Mutating a minibinder against a Pristionchus ADP ribosylation factor

The target was an ADP ribosylation factor from Pristionchus, a member of a family of small GTPases. The site comprised a helical stretch from phenylalanine to phenylalanine, with the neighbouring strands and loops.

Target sequence: MGILYSSCIPNRDCKIVIMGLEGGGKTSLINWIKEGKAPEQPPQVTYSFNYFEYSKYGYSMKMFDIGGTDRKTTFWRHFLAGAHALIYVVDSSDFTRLGEAREQLHKILGFESMQGVRTLIFANKIDLQERKICKVASVELIRKELGLDNSFHQWCIEPCSAVTGAGVDTGLKWVLQGN

Starting 75-residue binder: HLSEAERRARAERISKILSRRLEGALARYRADPFDQAAEDEIDRVMDLFHGNGLEPSIPLLQLYMNVVEEAEAAQ

The binder's second helix faced the target's Arg77 and His78, while its third lay along the target's Phe49, Tyr51, Phe64, Phe75 and Phe79. All structures and binding changes here were computed, not measured. Each design was made from the current lead and compared with it.

Probably, aspartate in place of Glu69 left the binder holding the target more tightly. The glutamate had rested against the target's Phe75, whereas the shorter aspartate hydrogen-bonded to its Ser48, plausibly a better partner for a carboxylate. Binder Glu72 also gained a salt bridge to target Arg71. This became the current lead.

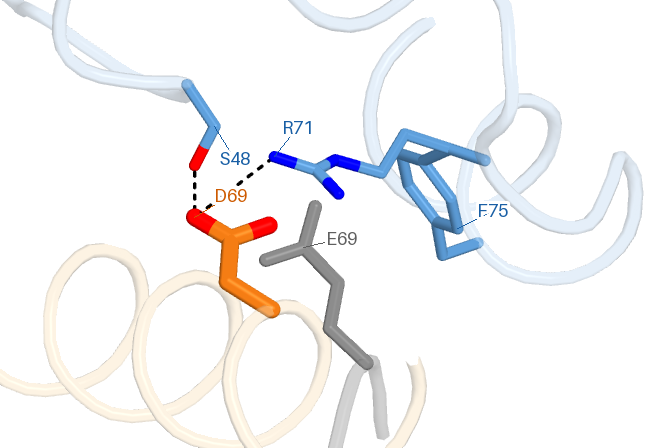
Aspartate in place of Glu69 near target Ser48, Arg71 and Phe75, with the old side chain gray, the new one orange and target residues blue. In every panel, a dashed line is a polar contact in that particular model; only those that persist from model to model count as bonds in the text.

With glycine in place of Asp47 and alanine in place of Glu72, the modelled complex seemed more loosely bound. Their respective salt bridges to the target's Arg77 and Arg71 disappeared, as did binder Gln62's hydrogen bond to the target backbone. Either mutation could have been responsible, and neither was kept.

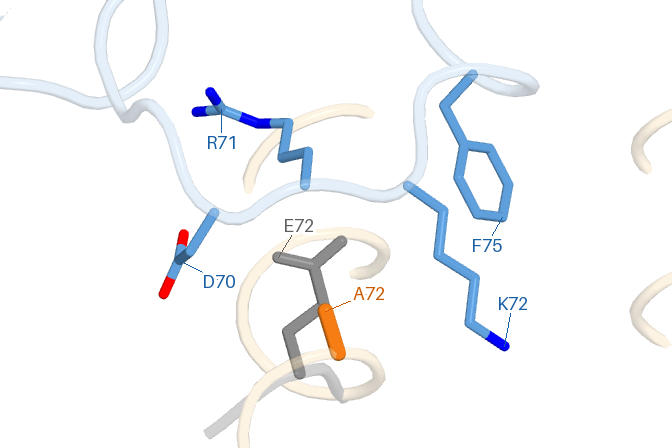
Alanine in place of Glu72, with target Asp70, Arg71, Lys72 and Phe75.

Once aspartate was put in place of Asn66, the predicted interaction was undermined. Neither residue made steady contact with the target, so the contacts did not explain the setback.

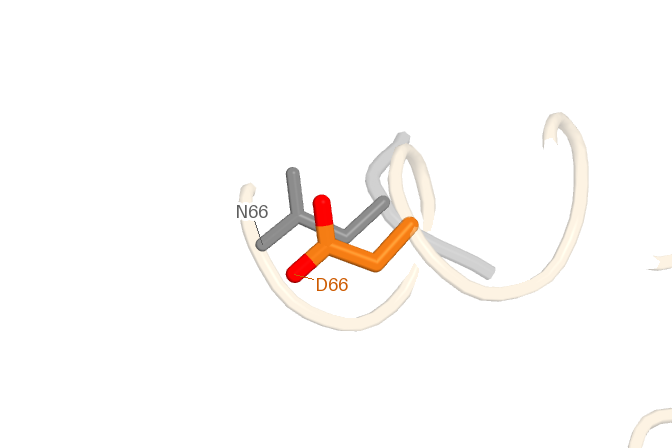
Aspartate in place of Asn66, with no target residue close enough to draw.

Swapping in arginine in place of Leu61 gave a far weaker predicted binder. The leucine had nestled among the target's Phe49, Phe64 and Phe79, and the variant could not be placed reliably. Burying a charge among those rings was presumably costly.

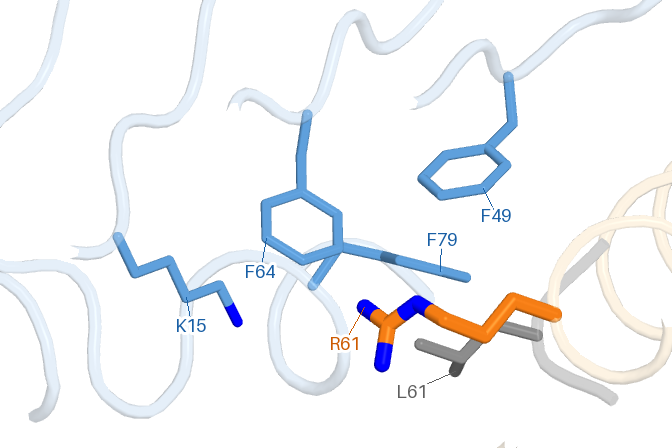
Arginine in place of Leu61, with target Lys15, Phe49, Phe64 and Phe79.

Glutamate in place of Leu61 probably left the binder holding on less tightly. Its position on the target was also uncertain, suggesting that the phenylalanine cluster disfavored charge of either sign.

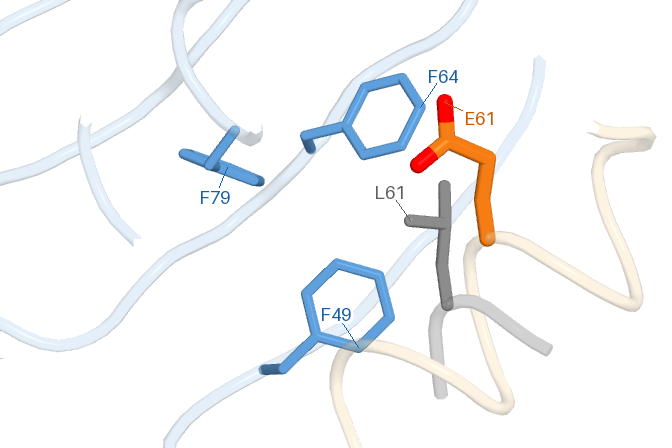
Glutamate in place of Leu61, with target Phe49, Phe64 and Phe79.

With leucine in place of Ile58, the complex seemed looser in the prediction. The isoleucine had leaned on the target's Tyr51, and no dependable binding arrangement emerged without it. Since both residues are hydrophobic and equally large, side-chain shape may have mattered.

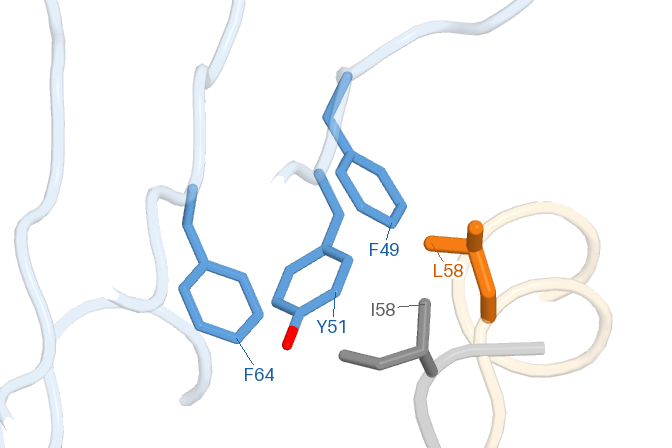
Leucine in place of Ile58, with target Phe49, Tyr51 and Phe64.

Once lysine went in place of Ile58 and proline in place of Gln75, the computed interaction was weakened, with no trustworthy placement. Binder Gln75, at the chain's end, had only grazed target Lys72. Losing the isoleucine against target Tyr51 was the likelier cause, though the mutations were not separated.

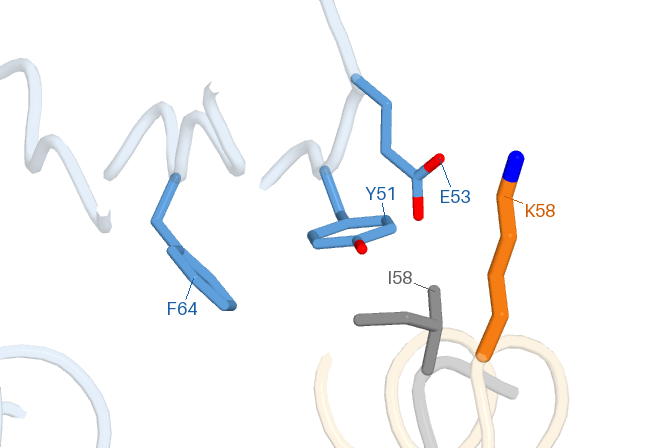
Lysine in place of Ile58, with target Tyr51, Glu53 and Phe64.

Swapping in methionine in place of Leu61 produced a stronger predicted binder, which became the current lead. Methionine kept contact with the target's Phe49 and Phe79 but not Phe64, so added contacts were not the explanation. Uncharged like leucine but more flexible, it may have fitted the rings more comfortably.

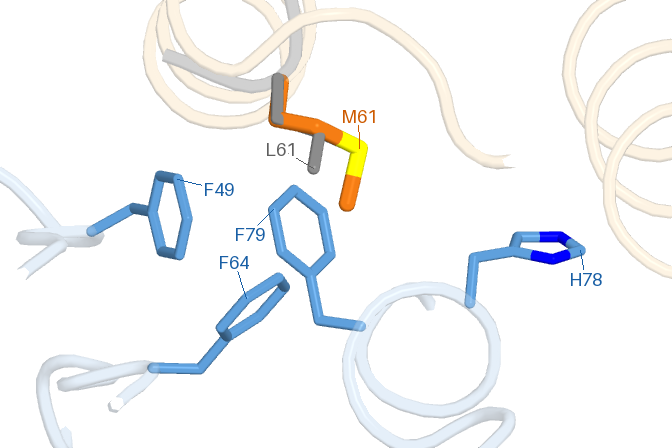
Methionine in place of Leu61, with target Phe49, Phe64, His78 and Phe79.

Methionine in place of Asp47, together with asparagine in place of Tyr64, probably left the binder gripping far less tightly. The aspartate had paired with target Arg77, and the tyrosine had covered target Phe75, His78 and Phe79. The variant had no reliable pose, perhaps because it sacrificed both a salt bridge and a broad nonpolar surface.

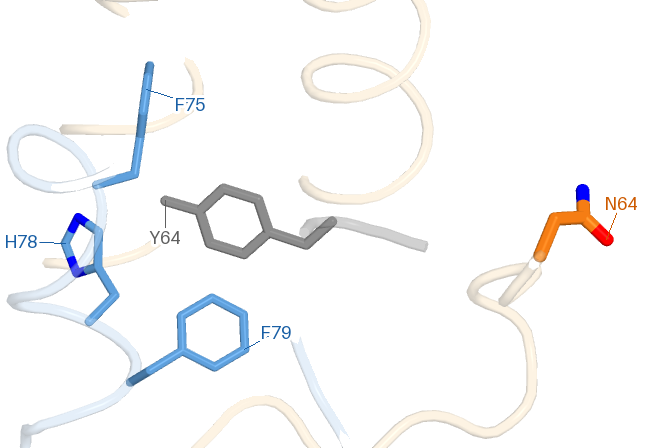
Asparagine in place of Tyr64, with the variant laid onto the earlier design's pose beside target Phe75, His78 and Phe79.

With aspartate in place of Asn66, now in the Met61 background, the modelled complex seemed more loosely bound. The asparagine had just brushed the target's Tyr47 and the aspartate made no lasting contact, a small difference that explained little.

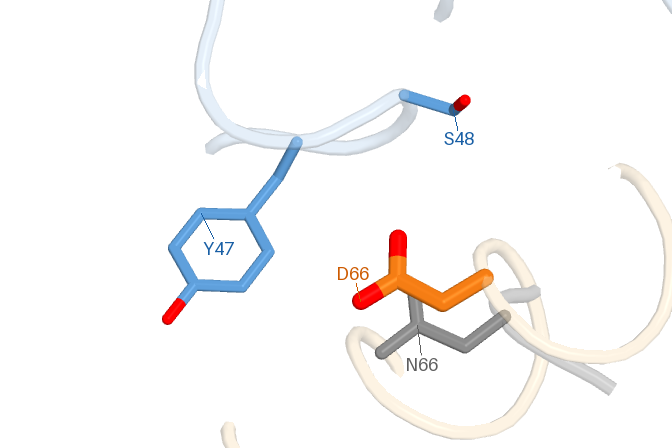
Aspartate in place of Asn66, with target Tyr47 and Ser48.

Once alanine was put in place of Met46 and asparagine in place of Asp47, the predicted interaction was badly undermined. The methionine had lain against target His78, while the alanine touched target Phe75 and bonded to His78 through its backbone. The salt bridge to target Arg77 became a neutral hydrogen bond, and binder Asp43 lost its bond to His78. New contacts from binder Ile58 and Val68 apparently did not compensate.

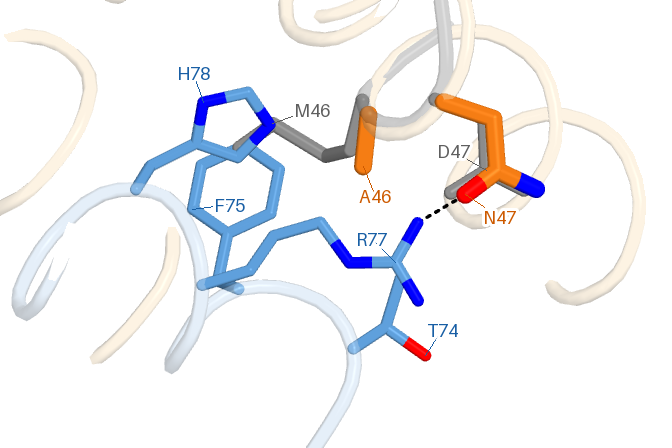
Alanine in place of Met46 and asparagine in place of Asp47, with the old binder laid onto the new pose near target Thr74, Phe75, Arg77 and His78.

Swapping in leucine in place of Tyr64 and aspartate in place of Asn66 yielded a stronger predicted binder, and both were carried forward. Of the tyrosine's partners, leucine retained only target Phe79, but Asp66 now lay against target Tyr47 and hydrogen-bonded to the side chain and backbone of Ser48. Binder Ile42, Met61 and Gln62 also picked up target Phe75, Phe64 and Tyr47, respectively, although binder Glu55 lost its salt bridge to target Lys15.

Asp66 alone had been unfavorable, so the smaller leucine may have let the helix settle where the aspartate could reach Ser48. Leucine was never tested alone, leaving the credit shared.

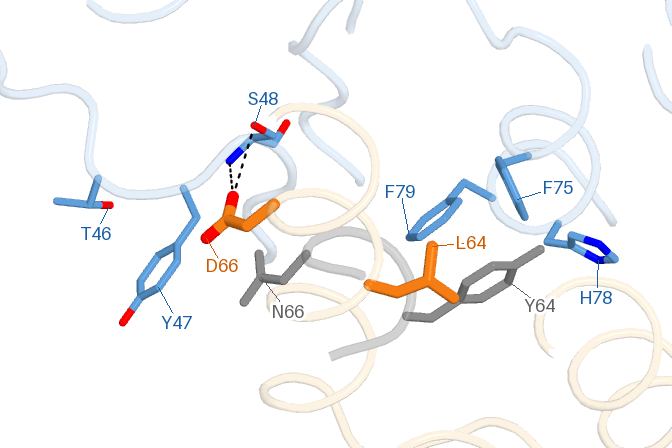
Leucine in place of Tyr64 and aspartate in place of Asn66, with target Thr46, Tyr47, Ser48, Phe75, His78 and Phe79.

Probably, alanine in place of Gln62 left the binder attached much less tightly. The glutamine had touched the target's Tyr47 and Phe49 and hydrogen-bonded to the Phe49 backbone, while alanine kept only nonpolar contact with Phe49. Binder Met61 and Asp66 lost contacts too, suggesting that the glutamine anchored this whole stretch.

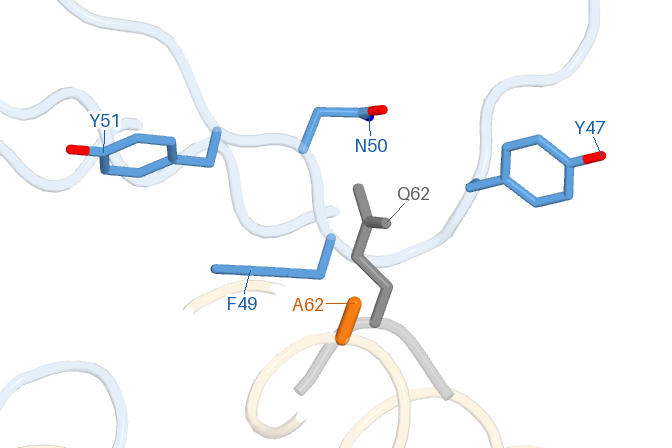
Alanine in place of Gln62, with target Tyr47, Phe49, Asn50 and Tyr51.

With glutamate in place of Gly51, the modelled complex seemed about as tightly bound. Neither residue at this second-helix position engaged the target consistently, and the current lead stood.

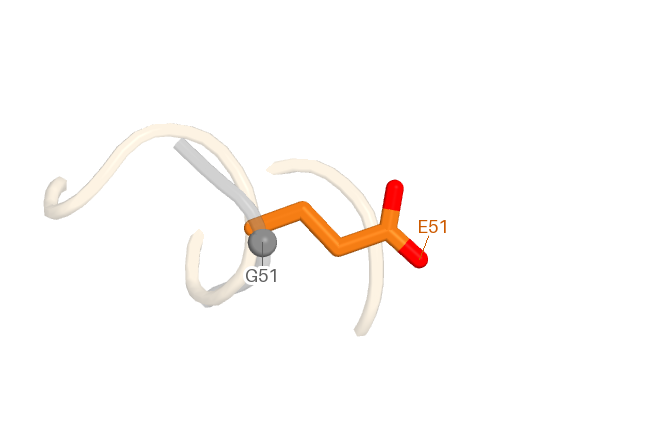
Glutamate in place of Gly51, with no target residue close enough to draw.

Once valine went in place of Ile42, the predicted interaction was essentially preserved. Both branched side chains reached target Phe75, so the smaller one apparently sufficed, even though binder Met61 slipped off target Phe64. The isoleucine stayed.

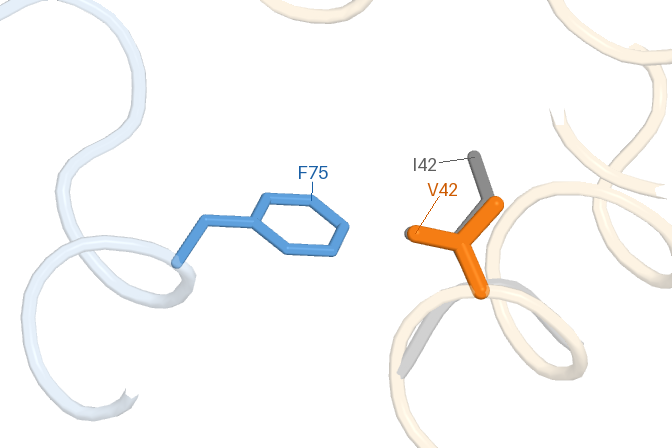
Valine in place of Ile42, with target Phe75.

Swapping in glutamate in place of Met65 made a far weaker predicted binder that could not be positioned with confidence. The methionine had sat against the target's Ser48, Phe49 and Phe79, a largely nonpolar spot where a carboxylate would likely lose its water with little in return.

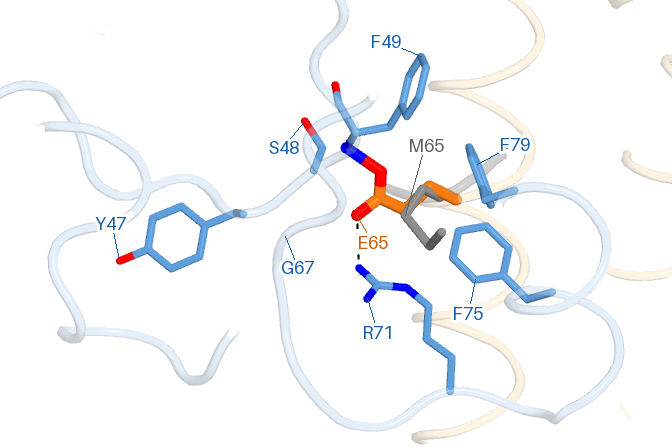
Glutamate in place of Met65, with target Tyr47, Ser48, Phe49, Gly67, Arg71, Phe75 and Phe79.

Valine in place of Ala71 probably left the binder holding the target more tightly, and it was kept. Neither residue made steady target contact, so any effect was presumably indirect. Binder Leu64 gained target Phe75 and binder Val68 gained target Lys72, while binder Glu72 lost some contacts with that loop, consistent with a small shift of the third helix.

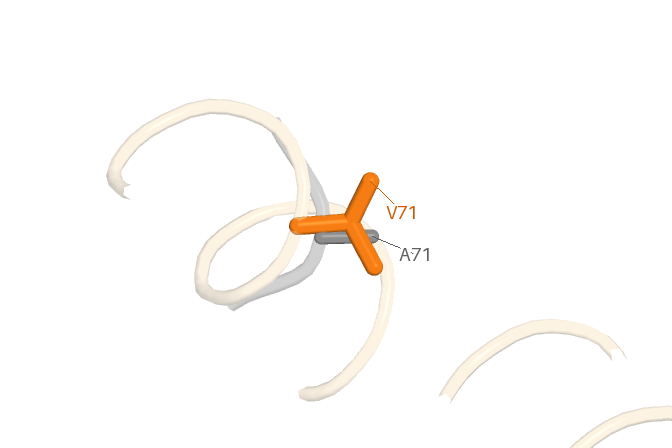
Valine in place of Ala71, with no target residue close enough to draw.

That design was the best overall, carrying Met61, Leu64, Asp66, Asp69 and Val71. It had a confidently modelled interface and was predicted to bind far better than the starting design.

Final sequence: HLSEAERRARAERISKILSRRLEGALARYRADPFDQAAEDEIDRVMDLFHGNGLEPSIPLMQLLMDVVDEVEAAQ

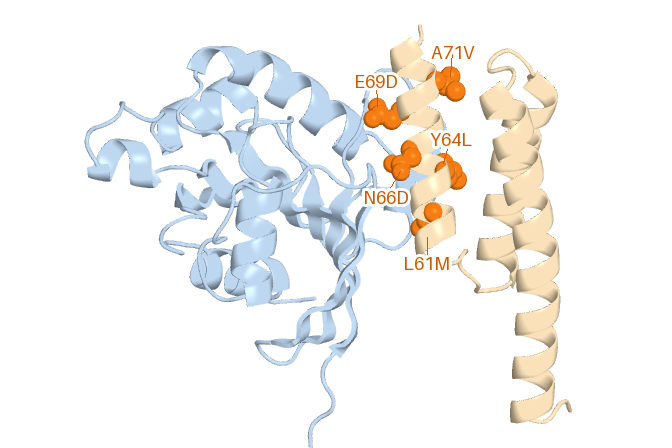
The final complex, with the target pale blue, the binder pale orange and side chains that differ from the start as orange spheres.

For this target, the predictions favored a nonpolar third-helix face against its aromatic rings: binder Ile58 on Tyr51, and Met61, Leu64 and Met65 on the phenylalanine cluster. Charge at binder positions 61 or 65 was disfavored, and even leucine was a poor substitute at 58.

Around that core, they favored binder Gln62 bonding to the target's Phe49 backbone and Asp69 bonding to its Ser48, with Asp66 helping only in a design that also had Leu64. Valine at binder position 71 helped without a steady contact of its own. On the second helix, binder Asp43 and Asp47 paired with target Arg77, and Met46 covered target His78. Every design that removed Asp47 fared worse, although each carried another mutation. Binder positions 42 and 51 tolerated the changes tried, while trimming Gln62 or burying a charge among the phenylalanines were the clearest things to avoid.